User: The target is a resolvase/invertase-type recombinase catalytic domain-containing protein from Actinomycetota.

Target sequence: MQLRGLAFRAQRRSHRHRQATRKETTVWRVAIYAREAPGRAGQARLDRQVASLAAQVARQPGWCHVATYADQGAGAVRPGLSRMLADARSYFDLVVADGYGRLSPDHRELQALLAQLGGTGVQVVVLRPAAGRRFARLVANLALADLVGAAAR

Starting minibinder: MTPKEKRAKERIEVEKELVKIADEVFKSGKKPDDEQAERLFDLWDRLEELGAFPQPKGSPNKLILPYKDGVLIIYIDEDGDLVVEYEKE

The two are predicted to dock like this:
């Protein structure tokens, strides 16, 4: 399918649109989620991942790092993830991770996690979003499911 | 309803209208007219006000929405133009 027939561009009308829009001041309470493989090498990578995420959060105006959750392994028992989900309604507004795969490598589980976070109004930001059209579609569908879940409450 | 939940609900409504306008432009086969362009930017600006783009500094804001059998990808390019791309699977 030709992309030119499937794209368009719009130009801003600077005079008619440029009235000053007063931004609402928003301070994002940010939780970090990190996950690496089990073992000593995995723990070293986890420490670096947490430090890297914390540094990125500290650079962002309006972001306030309030919590850190971490796990080793993607098995059934992930105490950091469980605690993060339990805290989401009350303690933070945003989850930051390196990628969606850190939250879960399984698409069905990822969908359920995003829906649960969305039900509390928590958004998810990943620093390294997956490339490729298939994953982009999955992310878009999961985001809409989150919003529908929040609206239904 | 919490403030987070309220913002999320309003975001959905804005995104639905973005898709509607994009669909109208695609169906016309022409560039968006001035009214459509102004509305697209108003909706984009509203998403920014709602906090729909909590992206790290230096990362461009990008919106990916379900549309037909694929996705719409929406962003502001280097020239400040709002770009809408339909990516069919």
């Amino acid at each position: 399918m030709q992309l030119r027939g499937l794209a368009f561009r719009a130009q801003r009308r600077s005079h008619r649109h440029r009235q000053a829009t007063r931004k609402e001041t928003t301070v994002w309470r940010v939780a970090i989620y990190a996950r690496e493989a089990p073992g000593r090498a995995g723990q070293a990578r986890l420490d670096r991942q947490v430090a890297s995420l914390a540094a990125q959060v500290a650079r962002q105006p309006g972001w306030c790092h309030v919590a850190t959750y971490a796990d080793q392994g993607a098995g059934a028992v992930r105490p950091g993830l469980s605690r993060m989900l339990a805290d989401a309604r009350s303690y933070f507004d945003l989850v930051v991770a390196d990628g969606y795969g850190r939250l879960s490598p399984d698409h069905r589980e990822l969908q359920a996690l995003l829906a649960q976070l969305g039900g509390t109004g928590v958004q998810v930001v990943v620093l390294r979003p997956a490339a490729g059209r298939r994953f982009a579609r999955l992310v878009a569908n999961l985001a809409l499911a989150d919003l529908v879940g929040a609206a239904a409450r | 309803m919490t403030p987070k939940e309220k913002r999320a609900k309003e975001r959905i409504e804005v995104e639905k209208e973005l898709v509607k306008i994009a669909d109208e432009v695609f169906k016309s086969g022409k560039k968006p007219d001035d009214e459509q362009a102004e509305r697209l930017f108003d909706l984009w600006d509203r998403l920014e006000e709602l906090g729909a783009f909590p992206q790290p500094k230096g990362s461009p804001n990008k919106l990916i929405l379900p549309y037909k059998d694929g996705v719409l990808i929406i962003y502001i390019d280097e020239d400040g133009d709002l770009v809408v791309e339909y990516e069919k699977e």

How does the binder sit?

Reply: Its third strand pairs with the backbone of target L6, F8 and A10, while binder A22, V25, F26 and L40 gather around F8. Binder acids meet target R9, R12 and R13, and the loop around binder P54 lies against target W28, W63 and V125. All structures and outcomes here are predictions, not measurements, and may not reflect real binding.

User: Take that as the baseline. Binder E5 forms salt bridges with target R89 and R153, and D45 with target R12. Should E5D with D45K be avoided?

Reply: Yes, predicted binding drops, and no reliable pose emerges. Aspartate has less reach and lysine would face a like charge, so either could be responsible.

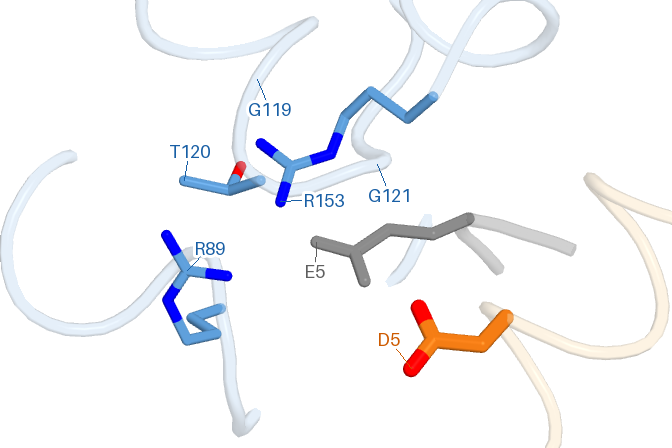
E5D near target R89 and R153, with the old side chain gray, the new one orange and target residues blue. Each close-up shows one of several predicted models, with close polar atoms joined by dashes; a bond that most other predictions lack is treated as absent in the text.

User: Next are K4M, V25A, E49R and G70N. K4 hydrogen-bonds to the target backbone around A88, V25 contacts target F8, and E49 and G70 only graze the target. Briefly, the effect?

Reply: Predicted binding is badly impaired, with the placement uncertain. Losing lysine's hydrogen bonds or valine's bulk may matter, but neither is isolated.

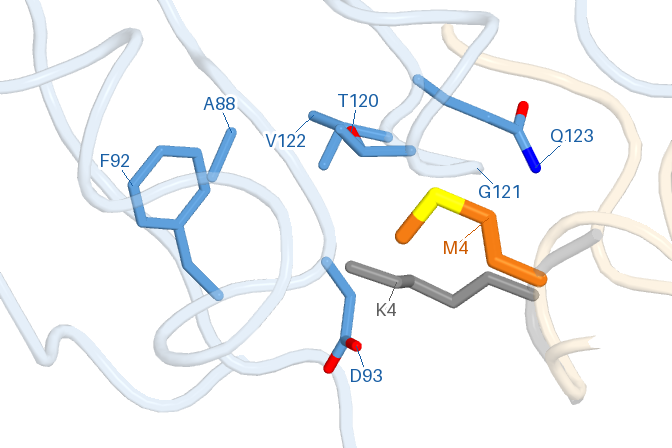
K4M with target A88, F92, D93 and T120.

User: Binder K57 makes a backbone hydrogen bond to target Q60. Is the K57E mutant worse than the baseline?

Reply: No, it is predicted to bind better and becomes the baseline. E57 keeps that bond and adds contact with target P61. Extra negative charge plausibly suits this arginine-rich target, although no new salt bridge appears.

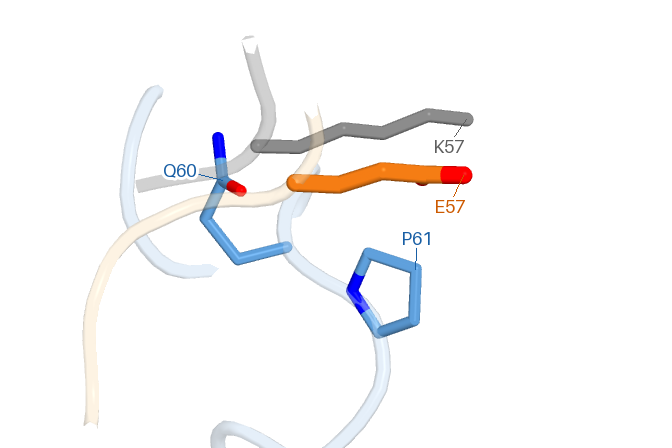
K57E beside target Q60 and P61.

User: F26 rests on target L6, A7 and F8, while K68 has no lasting contact. How do F26L and K68S affect the favorability of binding?

Reply: It goes down in the prediction. The binder shifts, L26 misses target L6, and S68 just brushes target N141. Leucine may cover this stretch less well than an aromatic ring.

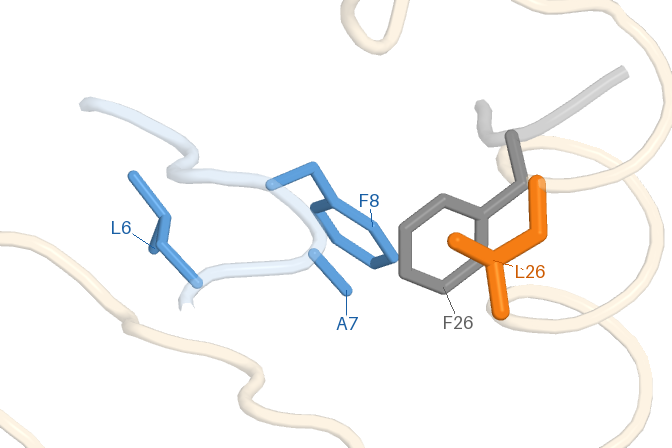
F26L beside target L6, A7 and F8.

User: Suppose someone swaps in F26I, D45E, P66K and Y86K. F26 sits as before, D45 meets target R12 and H17, P66 touches target A140 and L144, and Y86 pairs with target L6. An upgrade?

Reply: More of a wash, as modelled, so the baseline stays. The pose is different: I26, K66 and K86 have no stable contacts, while E45 bridges target R12 and R16. The new arrangement may offset those losses.

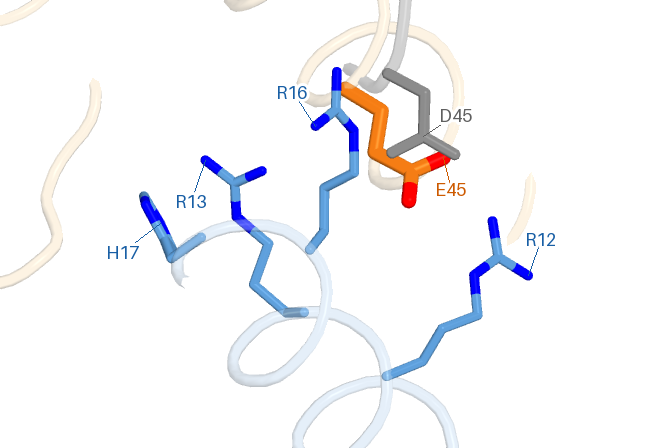
D45E among target R12, R13, R16 and H17.

User: F41 lies against target A10, Q11 and R12, and P66 against target A140 and L144. Should F41M with P66L be avoided?

Reply: Yes, expected binding falls sharply. The pose moves, M41 loses target Q11, and L66 lands on target L110 and L114. Either removing the flat ring or replacing the rigid proline could unsettle the fit.

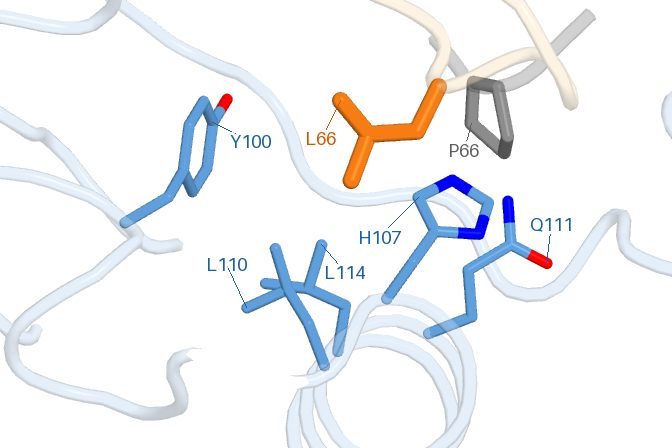
P66L with target L110 and L114.

User: L65 skims target A140, and E89 forms a salt bridge with target R137. In short, what do L65F and E89Q do?

Reply: They impair predicted binding. The binder shifts, F65 finds no steady partner, and Q89 hardly reaches target R137. Neutralizing the acid is a plausible cause, though the bulkier F65 may contribute.

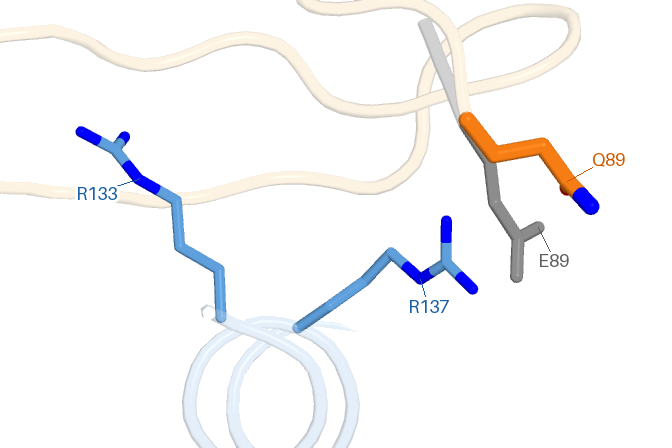
E89Q near target R133 and R137.

User: Now E5D, P66K, D81N and V84S. The original residues contact target R89, A140, R9 and F8, respectively. Is this mutant worse than the baseline?

Reply: Yes, far worse by prediction, without a dependable pose. Serine could still pair through its backbone but would offer target F8 little nonpolar surface. The other substitutions may share the blame.

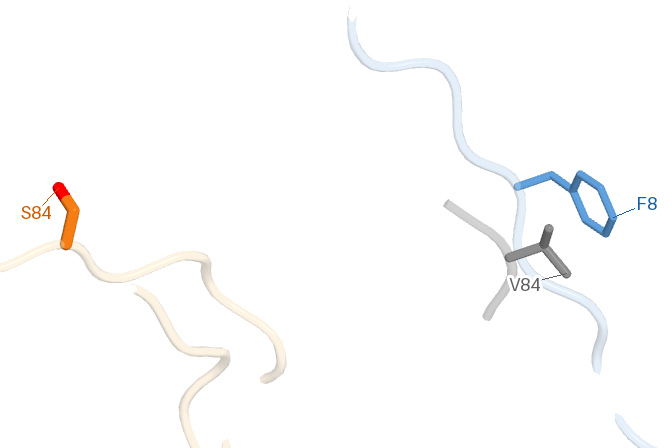
V84S beside target F8.

User: K16 leans on target L147, and A52 lightly touches target Q123. How does favorability change with K16E and A52N?

Reply: It is computed to go down. The pose shifts, E16 loses its contact, N52 grazes target W28, and binder G51 loses its hydrogen bond to target Q123. Added negative charge apparently does not help everywhere.

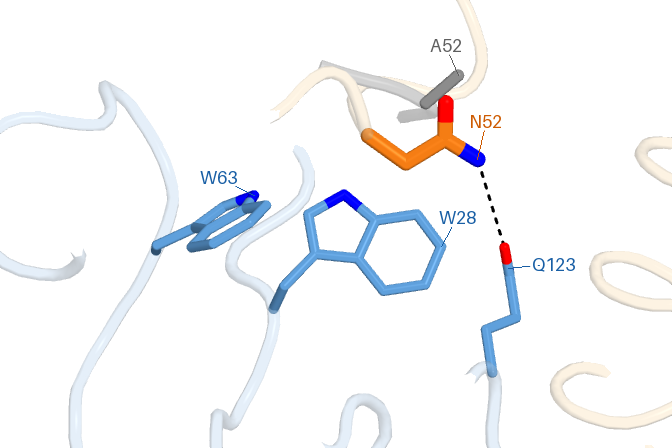
A52N near target W28, W63 and Q123.

User: P54 touches target W28, W63, L94, Q123 and V125, and P56 touches target Q60, W63 and V125. Would P54M with P56S be an upgrade?

Reply: Yes, a predicted upgrade, and the new baseline. M54 contacts target Q60, W63, V125 and L127, while S56 lets go. In the shifted pose, binder R7 meets target W28, and binder R11 and L50 hydrogen-bond to target Q123. Removing the prolines may let the loop settle differently.

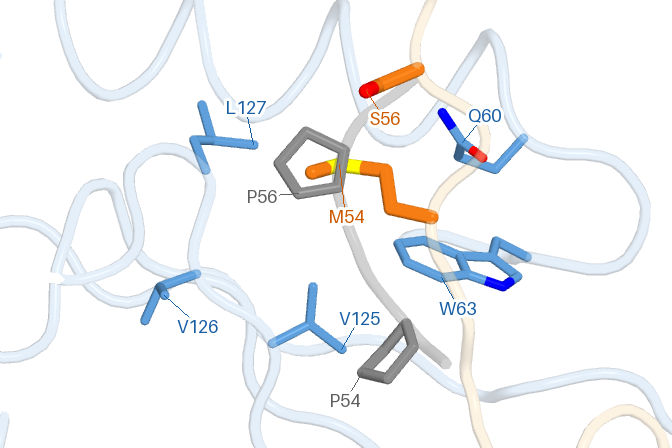
P54M and P56S near target Q60, W63, V125 and L127.

User: E15 has no consistent target contact. Should E15K be avoided?

Reply: On this baseline, yes: predicted binding drops steeply and the pose becomes uncertain. The contacts do not explain why.

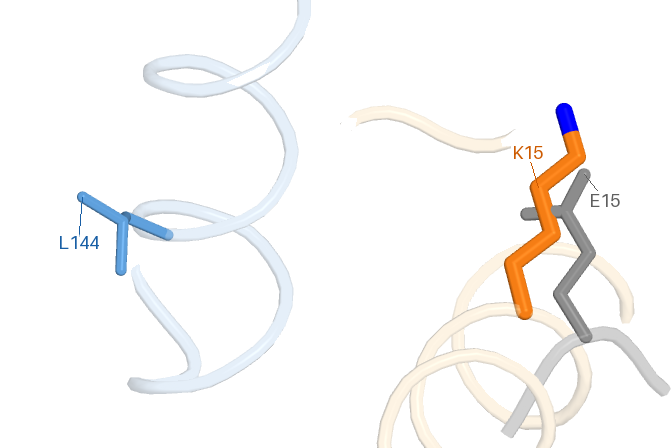
E15K with target L144.

User: Consider E38D, M54P, G70A and Y86K. E38 has no steady partner, M54 sits by target W63 and V125, G70 brushes target R137, and Y86 pairs with target L6. Briefly, the result?

Reply: Predicted binding improves, and all four substitutions enter the baseline. D38 forms salt bridges with target R13 and R16, a likely contributor. P54 still touches target W63 and V125, so methionine seems dispensable. K86 preserves the backbone pairing, and A70 makes no lasting contact.

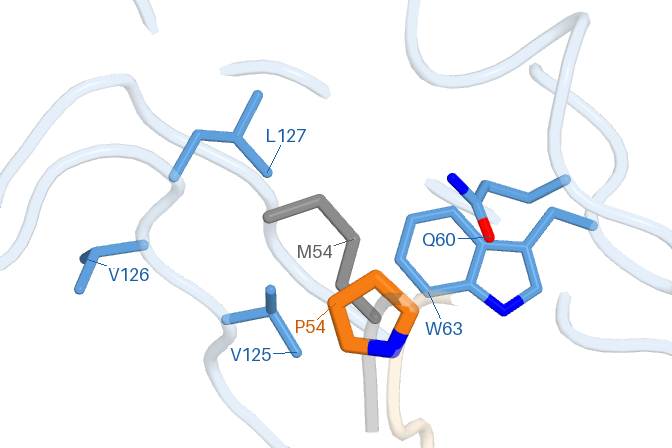
M54P near target W63, V125 and L127.

User: P54 rests on target W63 and V125, and D77 forms a salt bridge with target R9. Is the mutant with P54W and D77Q worse?

Reply: Yes, much worse in the model. W54 reaches further, to target Q56, V96 and L127, but the pose shifts and binder A22 and V25 leave target F8. Q77 loses the salt bridge. Tryptophan may pry the binder away, though the missing charge could matter as much.

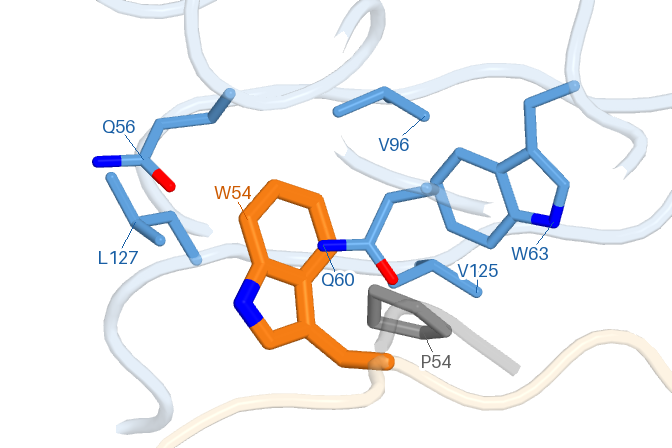
P54W among target Q56, W63, V96, V125 and L127.

User: What about F26V, P66M, D81Y and K86S? F26 spans target G5 to F8, P66 and D81 barely reach the target, and K86 pairs with target L6. How does favorability respond?

Reply: The prediction is a large decrease, with a shifted pose. M66 gains contact around target A136, and Y81 along target R9 to Q11. However, V26 retains only target F8, and S86 pairs with target G5 instead. Disturbing the strand region may outweigh the added packing.

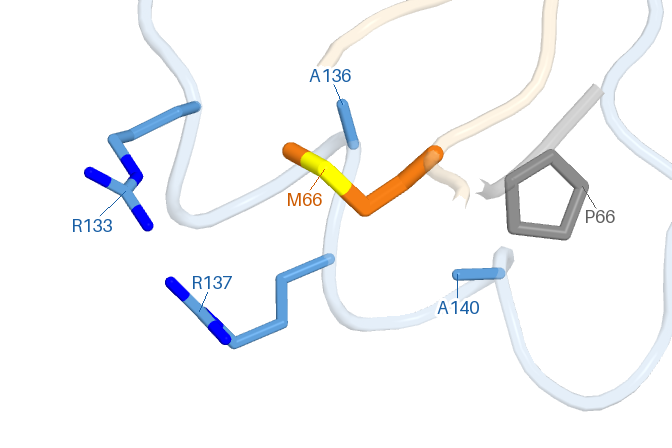
P66M beside target R133, A136, R137 and A140.

User: Suppose A22I, D45E, G51N and A52G go in. A22 touches target F8, D45 bridges target R12, G51 skims target W28 and Q123, and A52 nestles against target W28, W63 and L94. An upgrade?

Reply: No, a large predicted downgrade. I22 and E45 keep their main partners, and N51 makes only glancing contacts. G52 hydrogen-bonds to target W63 but loses alanine's packing, and binder L50 loses its bond to target Q123. The altered loop is a reasonable suspect.

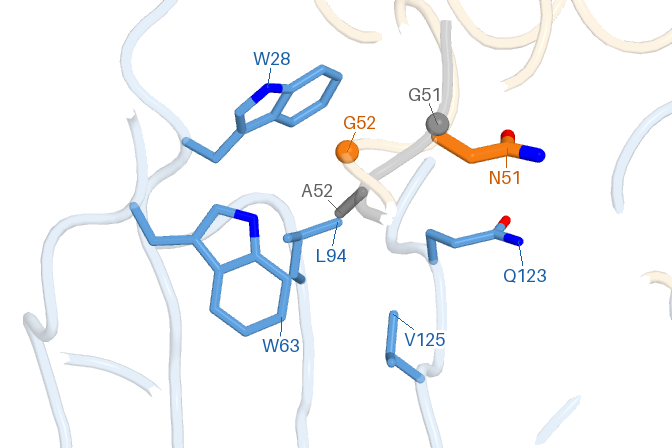
A52G and G51N near target W28, W63, L94 and Q123.

User: On the current baseline, E15 still lacks a steady contact. Should E15K be avoided here?

Reply: Not necessarily; it is predicted to be about neutral, and is not kept. K15 touches target L147, and small contact gains and losses elsewhere may cancel. Given its earlier result, this substitution seems to depend on the surrounding design.

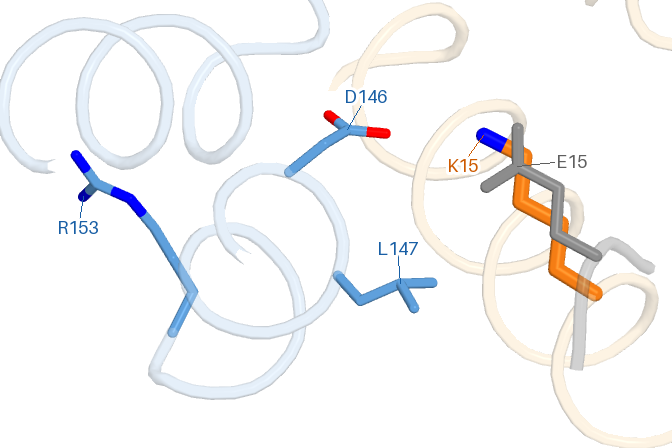
E15K near target D146, L147 and R153.

User: Binder R11 hydrogen-bonds to target Q123, and A52 sits against target W28, W63 and L94. In brief, R11M with A52V?

Reply: They severely impair predicted binding, leaving no trustworthy pose. Methionine cannot replace arginine's hydrogen bond, and branched valine may crowd the tryptophans. Their effects cannot be separated.

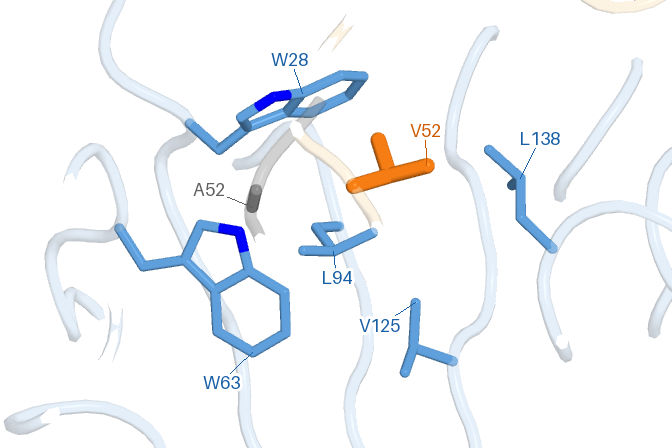
A52V among target W28, W63 and L94.

User: Which design is best overall?

Reply: The one carrying E38D, P56S, K57E, G70A and Y86K, with proline restored at position 54. It is predicted to bind far better than the start, with a confidently modelled interface.

Final sequence: MTPKEKRAKERIEVEKELVKIADEVFKSGKKPDDEQADRLFDLWDRLEELGAFPQSEGSPNKLILPYKDAVLIIYIDEDGDLVVEKEKE

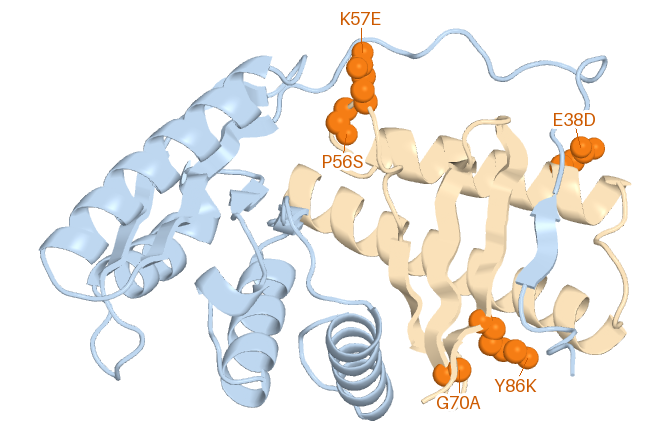
The final complex, with the target pale blue, the binder pale orange and side chains that differ from the start as orange spheres.

User: What does this target want from a binder?

Reply: The predictions favor backbone pairing from binder positions 82, 84 and 86 to target A10, F8 and L6. Nonpolar A22, V25, L40 and V84 surround target F8, with aromatic F26 and F41 alongside. They also favor acids facing the target's arginines: binder D34, D38, D42 and D45 toward R12, R13 and R16, D77 toward R9, and E89 toward R137.

At the target's W28 and W63 patch, the favored loop has a small alanine at 52, proline or methionine at 54, serine at 56 and glutamate at 57. Binder K4 and R11 supply hydrogen bonds nearby.

The predictions argue against shrinking the side chains around target F8, neutralizing or reversing the paired acids, replacing A52, or putting tryptophan at 54. Most of that evidence comes from combined substitutions, so it is firmer for regions than for single positions.